Designing a minibinder against a TenA family protein

An aspartate lies among aromatic and aliphatic side chains in the largely helical site studied here, on a TenA family protein from Cryptobacteroides. The binder has 80 residues and three helices. All structures and binding outcomes below are computed, and none is measured.

Target sequence: MDPVCSSWSRLAWKASSEVYGKILEHPFIKELSAGTLPREKFMYYLGQDALYLKEFGQAMAAAASRFTDPRDREMFMRFSAENLDSEKALHDFWLKDAAPASASPTCLLCSSRLWRQVTCEPPAVAAASVLPCFMVYEMAGRHIYENAGDMSGNPYRKWIELYGGGSFGDSTEKLAALCDRLASGPVPVHGSAPDTDITGRMTEAFVTGVRLEWMFWDGAYRMEQWKI

Starting binder: MKLTKEELKKEMREFLEKEARAVKKAIEKAPKSKRKKYAKKLDKLIAAFNRLLASRPNNFDFKKAYAHLAVLFEFLKQEV

The predicted pose of the binder on its target:
């Protein structure tokens, strides 16, 4: 078997291993696992994550239009539709218990980069840029769950169980498979001749996505505000 | 351990029933001046949970929403 035919998503994950290690050691993650993360930092995280989730759903709809394969287009359309269901479910709660939050600088960076990826980059690169938010949560959750001791009294235990105790649905697997297929596909007809290394661009987008996950949790831990 | 869609919905219903009951009992023991505030928070969480239960539970964002609501239930339970 030719190593070039190996799973791109496996290689991309390996390429992000140093950044992922920093995620596992981040105080947000460690304190969430231990049940000691202050409530206000988790509430800040939820508010910013809810703002990002809204942008994510709209970006998935935009991304869908870029795929010529109807199965790939349908996948991203479903991401958007199911995201809307989640947004609606949280709507009434956030009207009362969160300040009308504006995006923090990091949240704005994450959503702005997501939009640029889905509108301006080749579909393969855009898909690769989205995959980390699925994989990082799944992998970090599994690590925390497998290394968790007694979680009685931990207010975050259900968060840990849901991400680490098993997956429901197959969205991560399906998106990874889509990325793997696109990494093996033919060179685009119009060719970005100077950057025809689509696989390298996909890997760079993936690793950047993993960095942004770290930054999102770091911003929440610091309860980041606009300096001005 | 992986859950099917139906198993996840069943787990969610059981979680909601158990946690809502526990919070209702705690509210009954809370100072009278705070009971209405806590009951309103509980009602909003129940409504959000039921809306999520009625949706299609098979994506990453659904798991995020469930995790968010579950932690918010725990916060309310501890606050009361």
């Amino acid at each position: 078997m030719d190593p070039v035919c190996s799973s791109w998503s496996r290689l991309a994950w390996k390429a992000s291993s140093e950044v992922y290690g920093k995620i596992l050691e981040h105080p947000f993650i460690k304190e969430l696992s231990a049940g000691t993360l202050p409530r206000e930092k988790f509430m800040y995280y939820l508010g910013q994550d809810a703002l990002y989730l809204k942008e994510f759903g709209q970006a998935m709809a935009a991304a869908a239009s870029r795929f010529t394969d109807p199965r790939d287009r349908e996948m991203f359309m479903r991401f958007s539709a199911e995201n809307l269901d989640s947004e609606k479910a949280l709507h009434d709660f956030w009207l009362k218990d969160a300040a009308p939050a504006s995006a923090s600088p990091t949240c704005l960076l994450c959503s702005s980069r997501l939009w640029r990826q889905v509108t301006c980059e080749p579909p393969a690169v855009a898909a690769a840029s989205v995959l980390p938010c699925f994989m990082v949560y799944e992998m970090a959750g599994r690590h925390i769950y497998e290394n968790a001791g007694d979680m009685s009294g931990n207010p975050y235990r259900k968060w840990i169980e849901l991400y680490g105790g098993g997956s429901f649905g197959d969205s991560t697997e399906k998106l990874a498979a889509l990325c793997d297929r696109l990494a093996s596909g033919p060179v685009p007809v119009h060719g970005s001749a100077p950057d025809t290394d689509i696989t390298g661009r996909m890997t760079e987008a993936f690793v950047t996505g993993v960095r942004l996950e770290w930054m999102f949790w770091d911003g929440a831990y610091r309860m980041e505000q606009w300096k001005i | 351990m992986k859950l099917t869609k139906e198993e996840l919905k069943k787990e969610m219903r059981e979680f909601l029933e158990k946690e809502a009951r526990a919070v209702k009992k705690a509210i009954e023991k809370a100072p009278k001046s705070k009971r209405k505030k806590y009951a309103k928070k509980l009602d909003k969480l129940i409504a959000a949970f039921n809306r999520l239960l009625a949706s299609r539970p098979n994506n990453f964002d659904f798991k995020k929403a469930y995790a968010h609501l579950a932690v918010l239930f725990e916060f309310l339970k501890q606050e009361v």

Each round tests substitutions in the incumbent, the best design so far. Substitutions always refer to the binder, while residues with three-letter names belong to the target unless assigned to the binder.

1. What does K2I+F62M+A65G+F75E do? Binder Phe75 rests against Arg39, Phe42, Met43, Pro155 and Tyr156. Position 65 meets Ser86 and Leu90, the backbone at 62 hydrogen-bonds to Ser86, and position 2 grazes Gly166 and Ser167. Prediction: the set is strongly deleterious, and no reliable binding arrangement emerges. A charge in a largely hydrophobic patch and a helix-loosening glycine are both plausible causes.

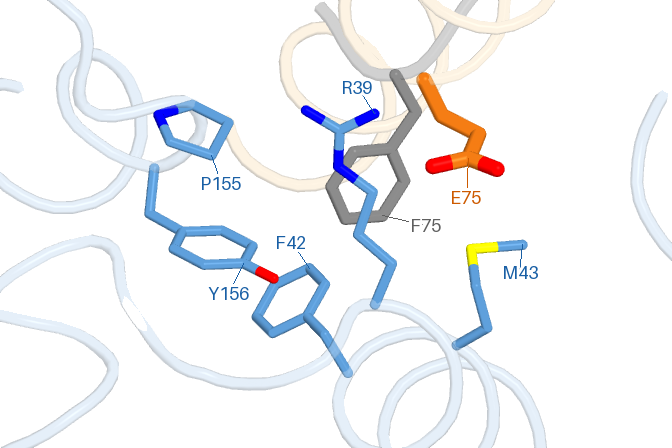
F75E beside Arg39, Phe42, Met43 and Tyr156, with the old side chain gray, the new one orange and target residues blue. Only one of the repeated predictions is pictured each time, with dashes for its possible hydrogen bonds; some don't hold up in repeat predictions, and the text doesn't count them.

2. How does K63R fare? The helix 3 lysine contacts Leu162, Tyr163 and Phe168 and hydrogen-bonds to the Leu162 backbone. Prediction: this substitution is expected to enhance affinity, and the design becomes the incumbent. Arginine keeps those neighbors and adds a salt bridge to Glu138, probably helped by its longer reach.

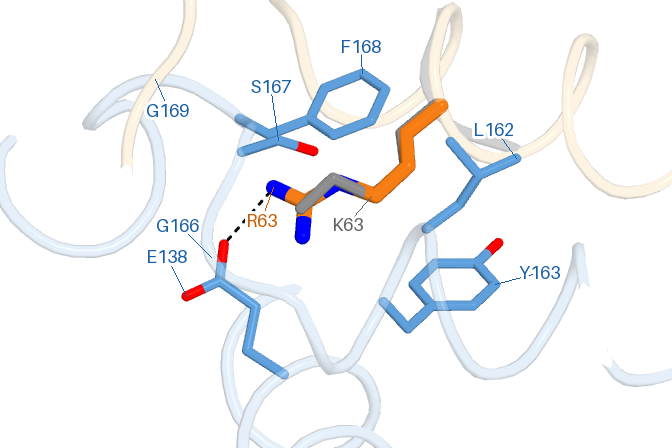
K63R with Glu138, Leu162, Tyr163 and Phe168.

3. What follows from L45M+S55A+R63I+L72M? Binder Arg63 pairs with Glu138, position 45 touches Phe93, 55 touches Asp85, and 72 meets Met43, Leu46 and Trp94. Prediction: the combination is neutral, so the incumbent stays. Isoleucine gives up the salt bridge but still lies against Leu162, Tyr163 and Phe168, and both methionines keep hydrophobic partners. The bridge seems dispensable, or its loss is offset.

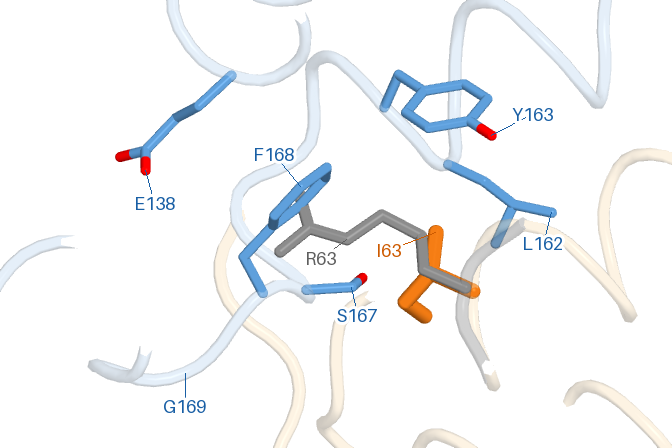
R63I with Glu138, Leu162, Tyr163 and Phe168.

4. What about R51A+L69Y+A70F? In helix 2, position 51 lies against Lys88 and Ala89. In helix 3, 69 touches Leu90 and 70 touches Lys158. Prediction: the modelled interaction gets much weaker. The tyrosine hydrogen-bonds to the Ala89 backbone and the phenylalanine reaches Arg157, but position 51 loses contact and the binder shifts. The added rings may be too bulky for the original fit.

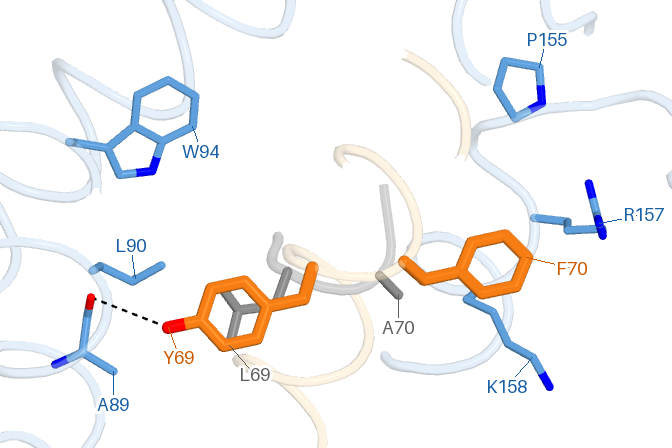
L69Y and A70F near Ala89, Leu90, Arg157 and Lys158.

5. Does M1L+S55E+R56K change anything? Binder Ser55 sits against Asp85, while loop positions 1 and 56 only brush the target. Prediction: the set is harmful. The new glutamate lies close to Asp85, suggesting repulsion, and the lysine finds no stable partner.

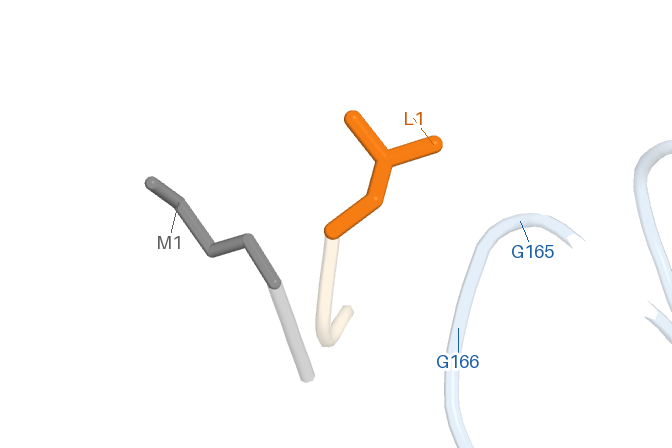
M1L beside Gly165 and Gly166.

6. How does L45F+E74L+F75M compare? Position 45 touches Phe93, 74 touches Pro155, and binder Phe75 covers the patch around Phe42. Prediction: these substitutions are expected to reduce affinity sharply. Positions 45 and 74 keep their partners, but the methionine retains only Arg39. Lost ring packing is the likeliest explanation.

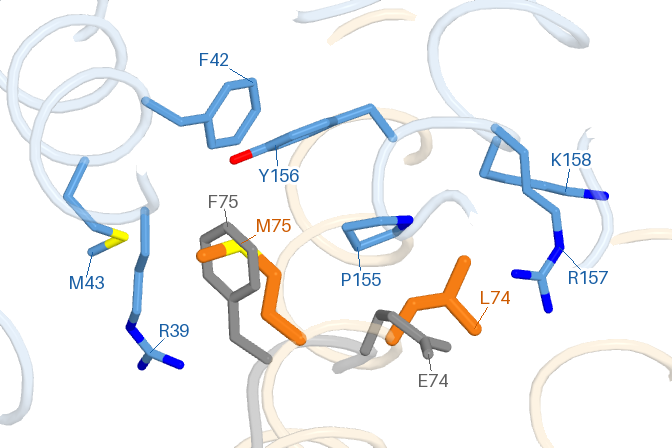
F75M and E74L near Arg39, Phe42, Met43, Pro155 and Arg157.

7. What does K24R+D61F+E74Q bring? Binder Asp61 hydrogen-bonds to Asn83 and contacts Leu53 and Phe56. Position 74 touches Pro155, and 24 has no regular partner. Prediction: the set is beneficial and gives a new incumbent. The ring at 61 joins Phe56, Phe79 and Phe134 while the backbone keeps its hydrogen bond to Ser86. This aromatic cluster probably suits phenylalanine better than a carboxylate, although the substitution is not tested alone.

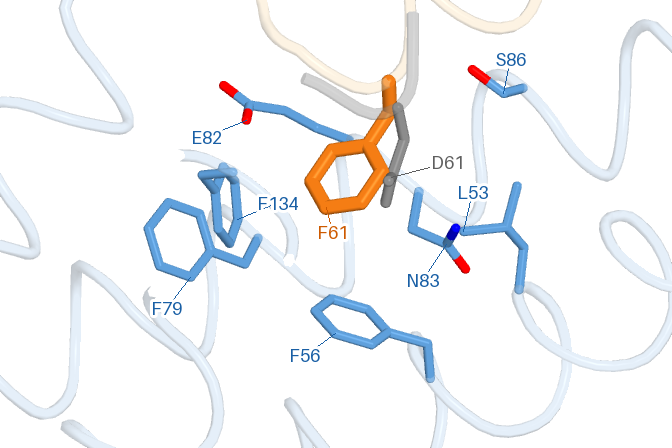
D61F among Phe56, Phe79, Asn83, Ser86 and Phe134.

8. What is the effect of L52D? This helix 2 leucine rests on Ala89. Prediction: the modelled interaction gets weaker. Aspartate makes hydrogen bonds to Ser86 and the Asp85 backbone, yet it also approaches the negative charge of Asp85. Repulsion and the loss of a hydrophobic side chain probably outweigh the new bonds.

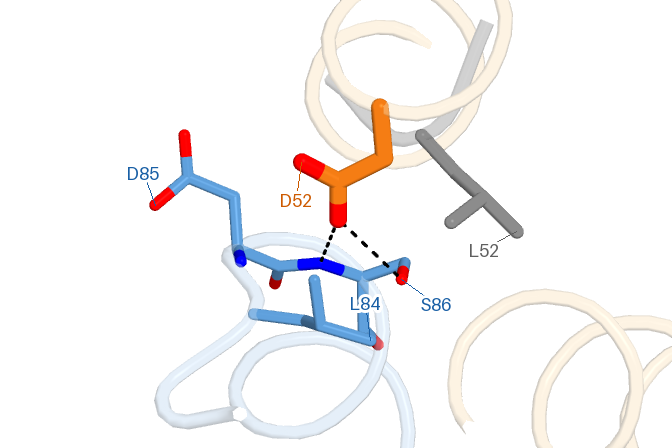
L52D near Leu84, Asp85 and Ser86, with the old binder overlaid on the new pose.

9. Where does R51A+A67S+F75I lead? Binder Arg51 hydrogen-bonds to the Ala89 backbone, position 67 meets Trp159 and Leu162, and 75 occupies the Phe42 patch. Prediction: the combination is deleterious. The hydrogen bond disappears, serine loses Leu162, and isoleucine misses Phe42 and Tyr156. Being hydrophobic may not be enough at 75.

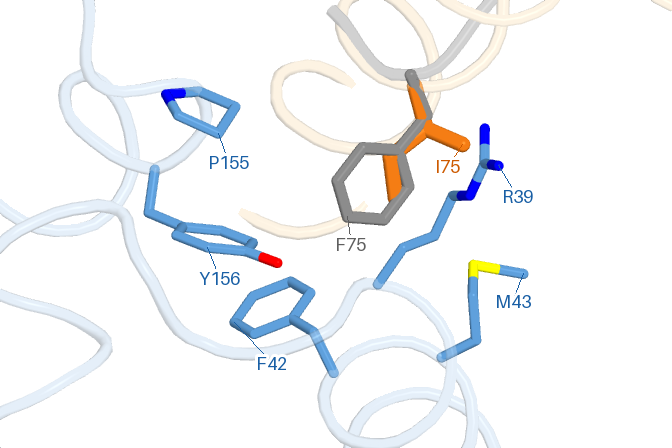
F75I with Arg39, Phe42, Met43 and Tyr156.

10. How is binding affected by A48F+R56Y+N58F? Binder Arg56 forms a salt bridge with Asp85, while 48 grazes Ala89 and 58 skims the loop around Phe168. Prediction: the set is expected to reduce affinity. The phenylalanines find Phe93 and Phe168 respectively, but the tyrosine has no lasting contact. The added packing may not repay the lost bridge.

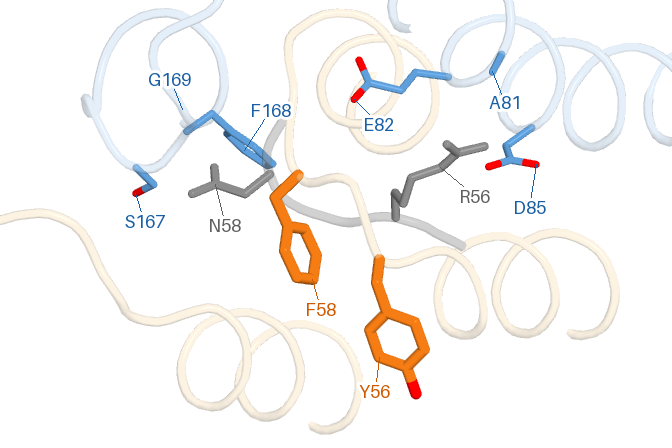
R56Y and N58F near Glu82, Asp85 and Phe168.

11. What happens with A48M+Y66L+F75W? Position 48 hardly reaches Ala89, 66 lies along Lys158 and Leu162, and 75 contacts Arg39, Phe42, Met43 and Tyr156. Prediction: the combination is harmful. Tryptophan hydrogen-bonds to Tyr156 but leaves Phe42 and Met43, leucine loses Lys158, and methionine adds little. The larger ring appears to fit this patch less well.

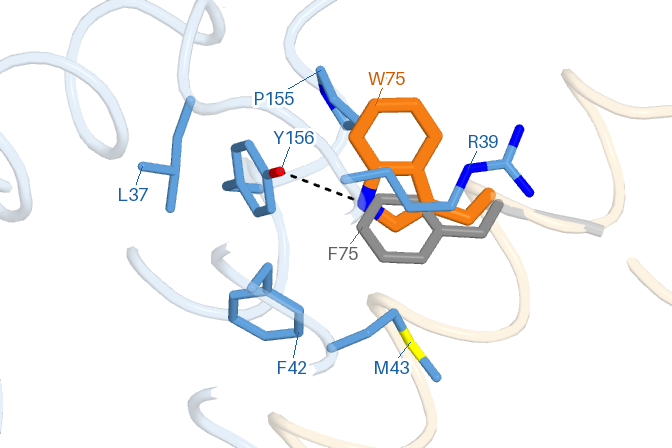
F75W with Arg39, Phe42, Met43, Pro155 and Tyr156.

12. What comes of A48M+N58L+F61D? Binder Phe61 sits in the aromatic cluster, and 48 and 58 make only glancing contacts. Prediction: the modelled interaction gets weaker. Methionine reaches Leu90 and Phe93, and aspartate regains the Asn83 hydrogen bond but loses Phe79 and Phe134. Together with round 7, this suggests that the ring is worth more than that bond.

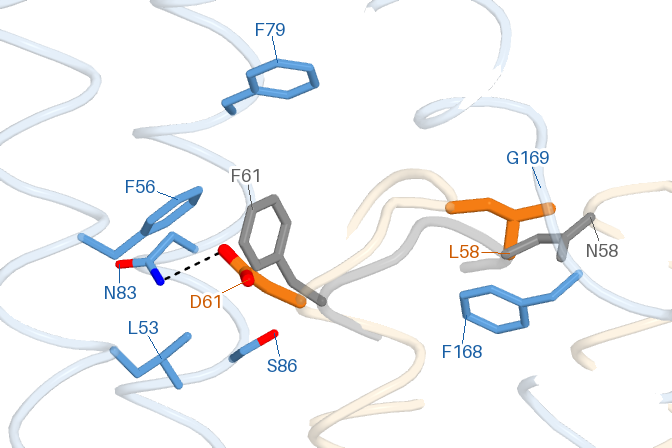
F61D and N58L near Phe56, Phe79, Asn83 and Phe168.

13. How does E14K+E17K+A22P+L72M perform? The helix 1 positions 14, 17 and 22 have no consistent target contact, while 72 meets Met43, Leu46, Phe93 and Trp94. Prediction: the set is helpful, and the design takes over as incumbent. Methionine keeps the same partners, but the binder shifts. Helix 1 leaves Lys158, and binder Lys5, Lys9 and Lys17 now meet Glu82, Asp85 and Asp92 respectively. A more positive helix plausibly suits this acidic stretch, and proline may alter its shape, but their contributions cannot be separated.

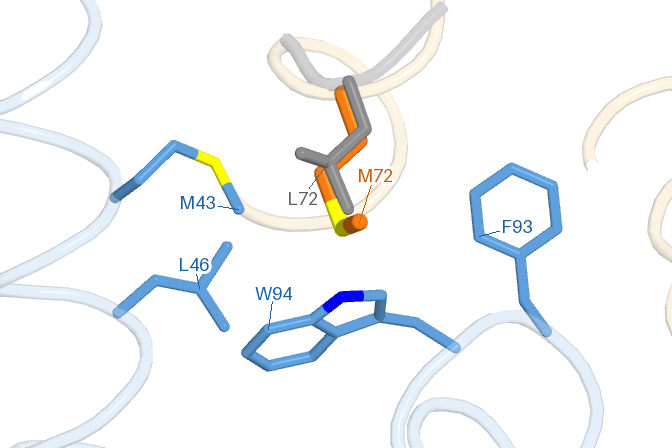
L72M among Met43, Leu46, Phe93 and Trp94.

14. What does R13G+L16Q+M72G do? Binder Arg13 pairs with Asp92, position 16 rests on Ala89 and Phe93, and 72 sits among the hydrophobic residues around Leu46. Prediction: these substitutions are expected to reduce affinity. Glutamine gains a hydrogen bond to the Ala89 backbone, but the salt bridge and most of the packing vanish. The glycines may also destabilize their helices.

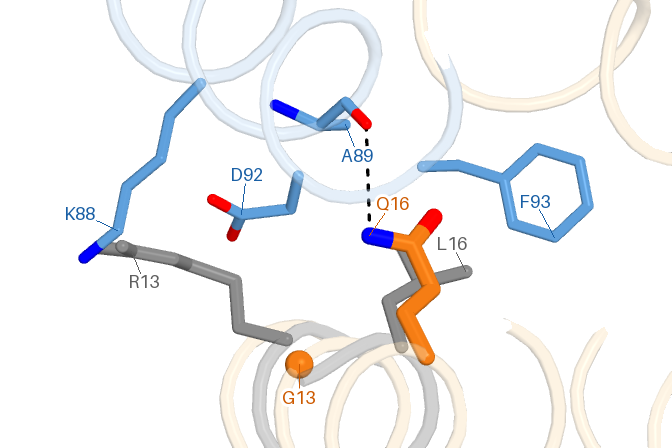
L16Q and R13G near Lys88, Ala89, Asp92 and Phe93.

15. What results from N58L+F62E+H68Y? Binder His68 hydrogen-bonds to Asp49, the aspartate flanked by Tyr45, Leu46 and Leu90. Position 58 hydrogen-bonds to the loop around Ser167, and 62 has no regular partner. Prediction: the combination is beneficial and becomes the incumbent. Tyrosine hydrogen-bonds to both Asp49 and Tyr45 and reaches Phe42, while 58 and 62 make only faint contact. The fuller fit at 68 may help, though any of the substitutions could contribute.

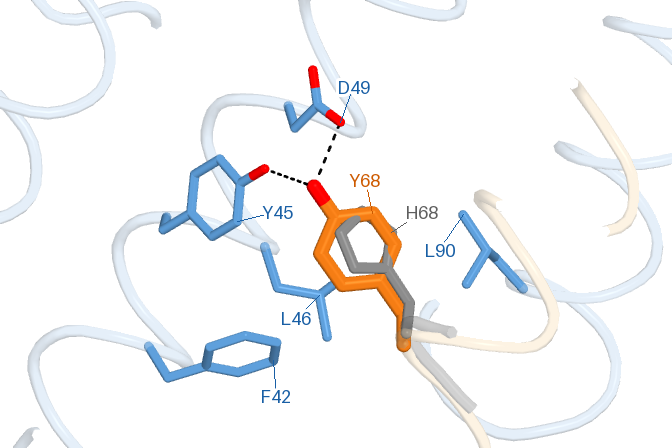
H68Y with Phe42, Tyr45, Leu46, Asp49 and Leu90.

16. How does L58N+E62H+A65D+Q74A fare? Binder Ala65 lies against Ser86, 74 touches Pro155, and 58 and 62 just brush the target. Prediction: the modelled interaction gets far weaker. Aspartate hydrogen-bonds to Ser86 and Trp94, but the binder shifts and helix 1 loses its salt bridges to Glu82 and Asp85. A charge beside Leu90 may be costly to bury.

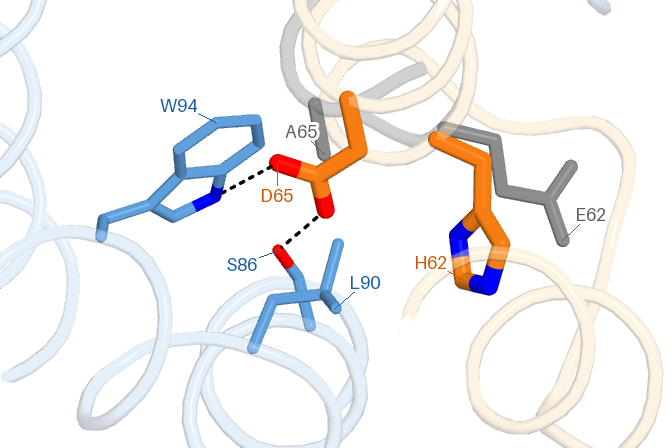
A65D and E62H near Ser86, Leu90 and Trp94.

17. What about K18N+V23I+Y68D? Positions 18 and 23 make no steady contact, whereas binder Tyr68 hydrogen-bonds to Tyr45 and Asp49. Prediction: the set is harmless but brings no gain, so the incumbent stays. Aspartate keeps only the Leu46 packing and sits near the like charge of Asp49. Binder Ala67 and Val71 gain Leu162 and Trp159 respectively, but the contacts do not readily explain this tolerance.

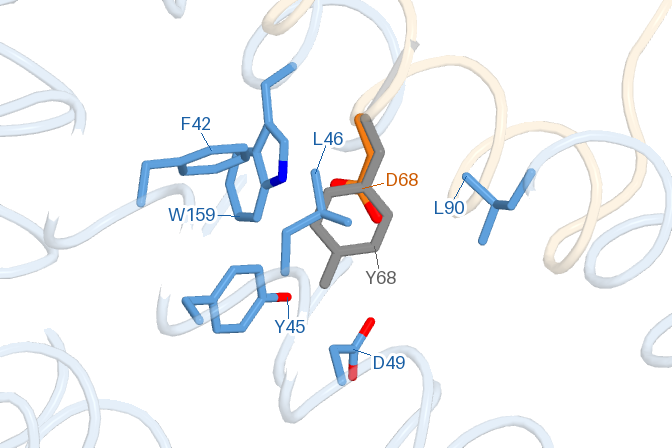
Y68D with Phe42, Tyr45, Leu46, Asp49 and Trp159.

18. What is the effect of N50D+R63K+Y68D? Position 50 grazes Lys158, binder Arg63 pairs with Glu138, and 68 hydrogen-bonds to Tyr45 and Asp49. Prediction: the combination is neutral and is not carried forward. The aspartate at 50 forms a salt bridge with Lys158, lysine preserves the Glu138 bridge, and 68 again loses its hydrogen bonds. The tyrosine therefore seems less essential than its contacts suggest.

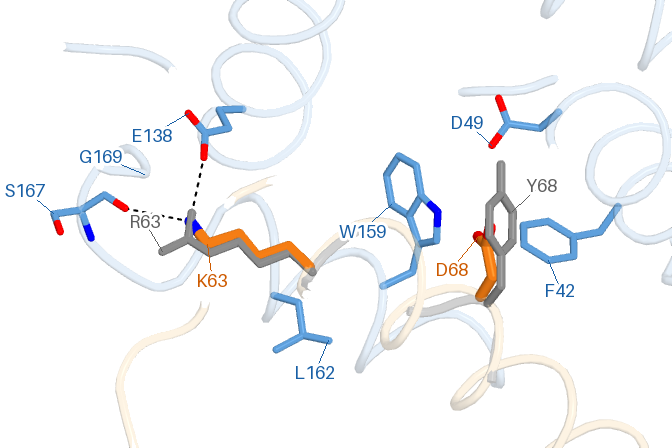
Y68D and R63K near Phe42, Asp49, Glu138 and Leu162.

The best design overall comes from round 15 and carries K24R+D61F+E74Q, K63R, E14K+E17K+A22P+L72M and N58L+F62E+H68Y. Its interface is modelled with confidence, and it is predicted to bind far better than the starting design.

Final binder: MKLTKEELKKEMRKFLKKEARPVRKAIEKAPKSKRKKYAKKLDKLIAAFNRLLASRPLNFFERKAYAYLAVMFQFLKQEV

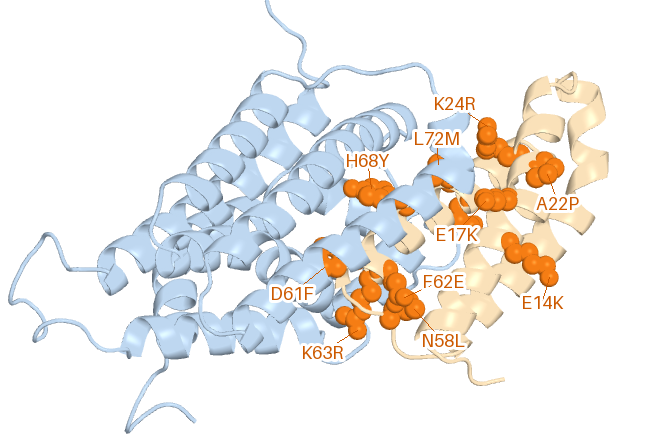
The final complex, with the target pale blue, the binder pale orange and side chains that differ from the start as orange spheres.

What does this target want? The predictions favor an interface built on helix 3, with phenylalanine at 61 against Phe56, Phe79 and Phe134, and another at 75 against Phe42, Met43 and Tyr156. Every set replacing the latter fares worse. Leucine or methionine suits 72, and alanine suits 65, 67 and 70. Arginine at 63 reaches Glu138, though lysine and isoleucine are tolerated alongside other substitutions. Binder Lys64 pairs with Asp49, and tyrosine fits at 68 without appearing essential. On helix 1, the models favor basic side chains at 5, 9, 13, 21, 24 and 25, facing Glu82, Asp85, Asp92 and Asp97, with leucine at 16 against Phe93.

The predictions argue against acidic side chains near Asp85, glycine or aspartate at 65, glycine at 72, and added rings at both 69 and 70. Most of these preferences are inferred from grouped substitutions, and all await experiment.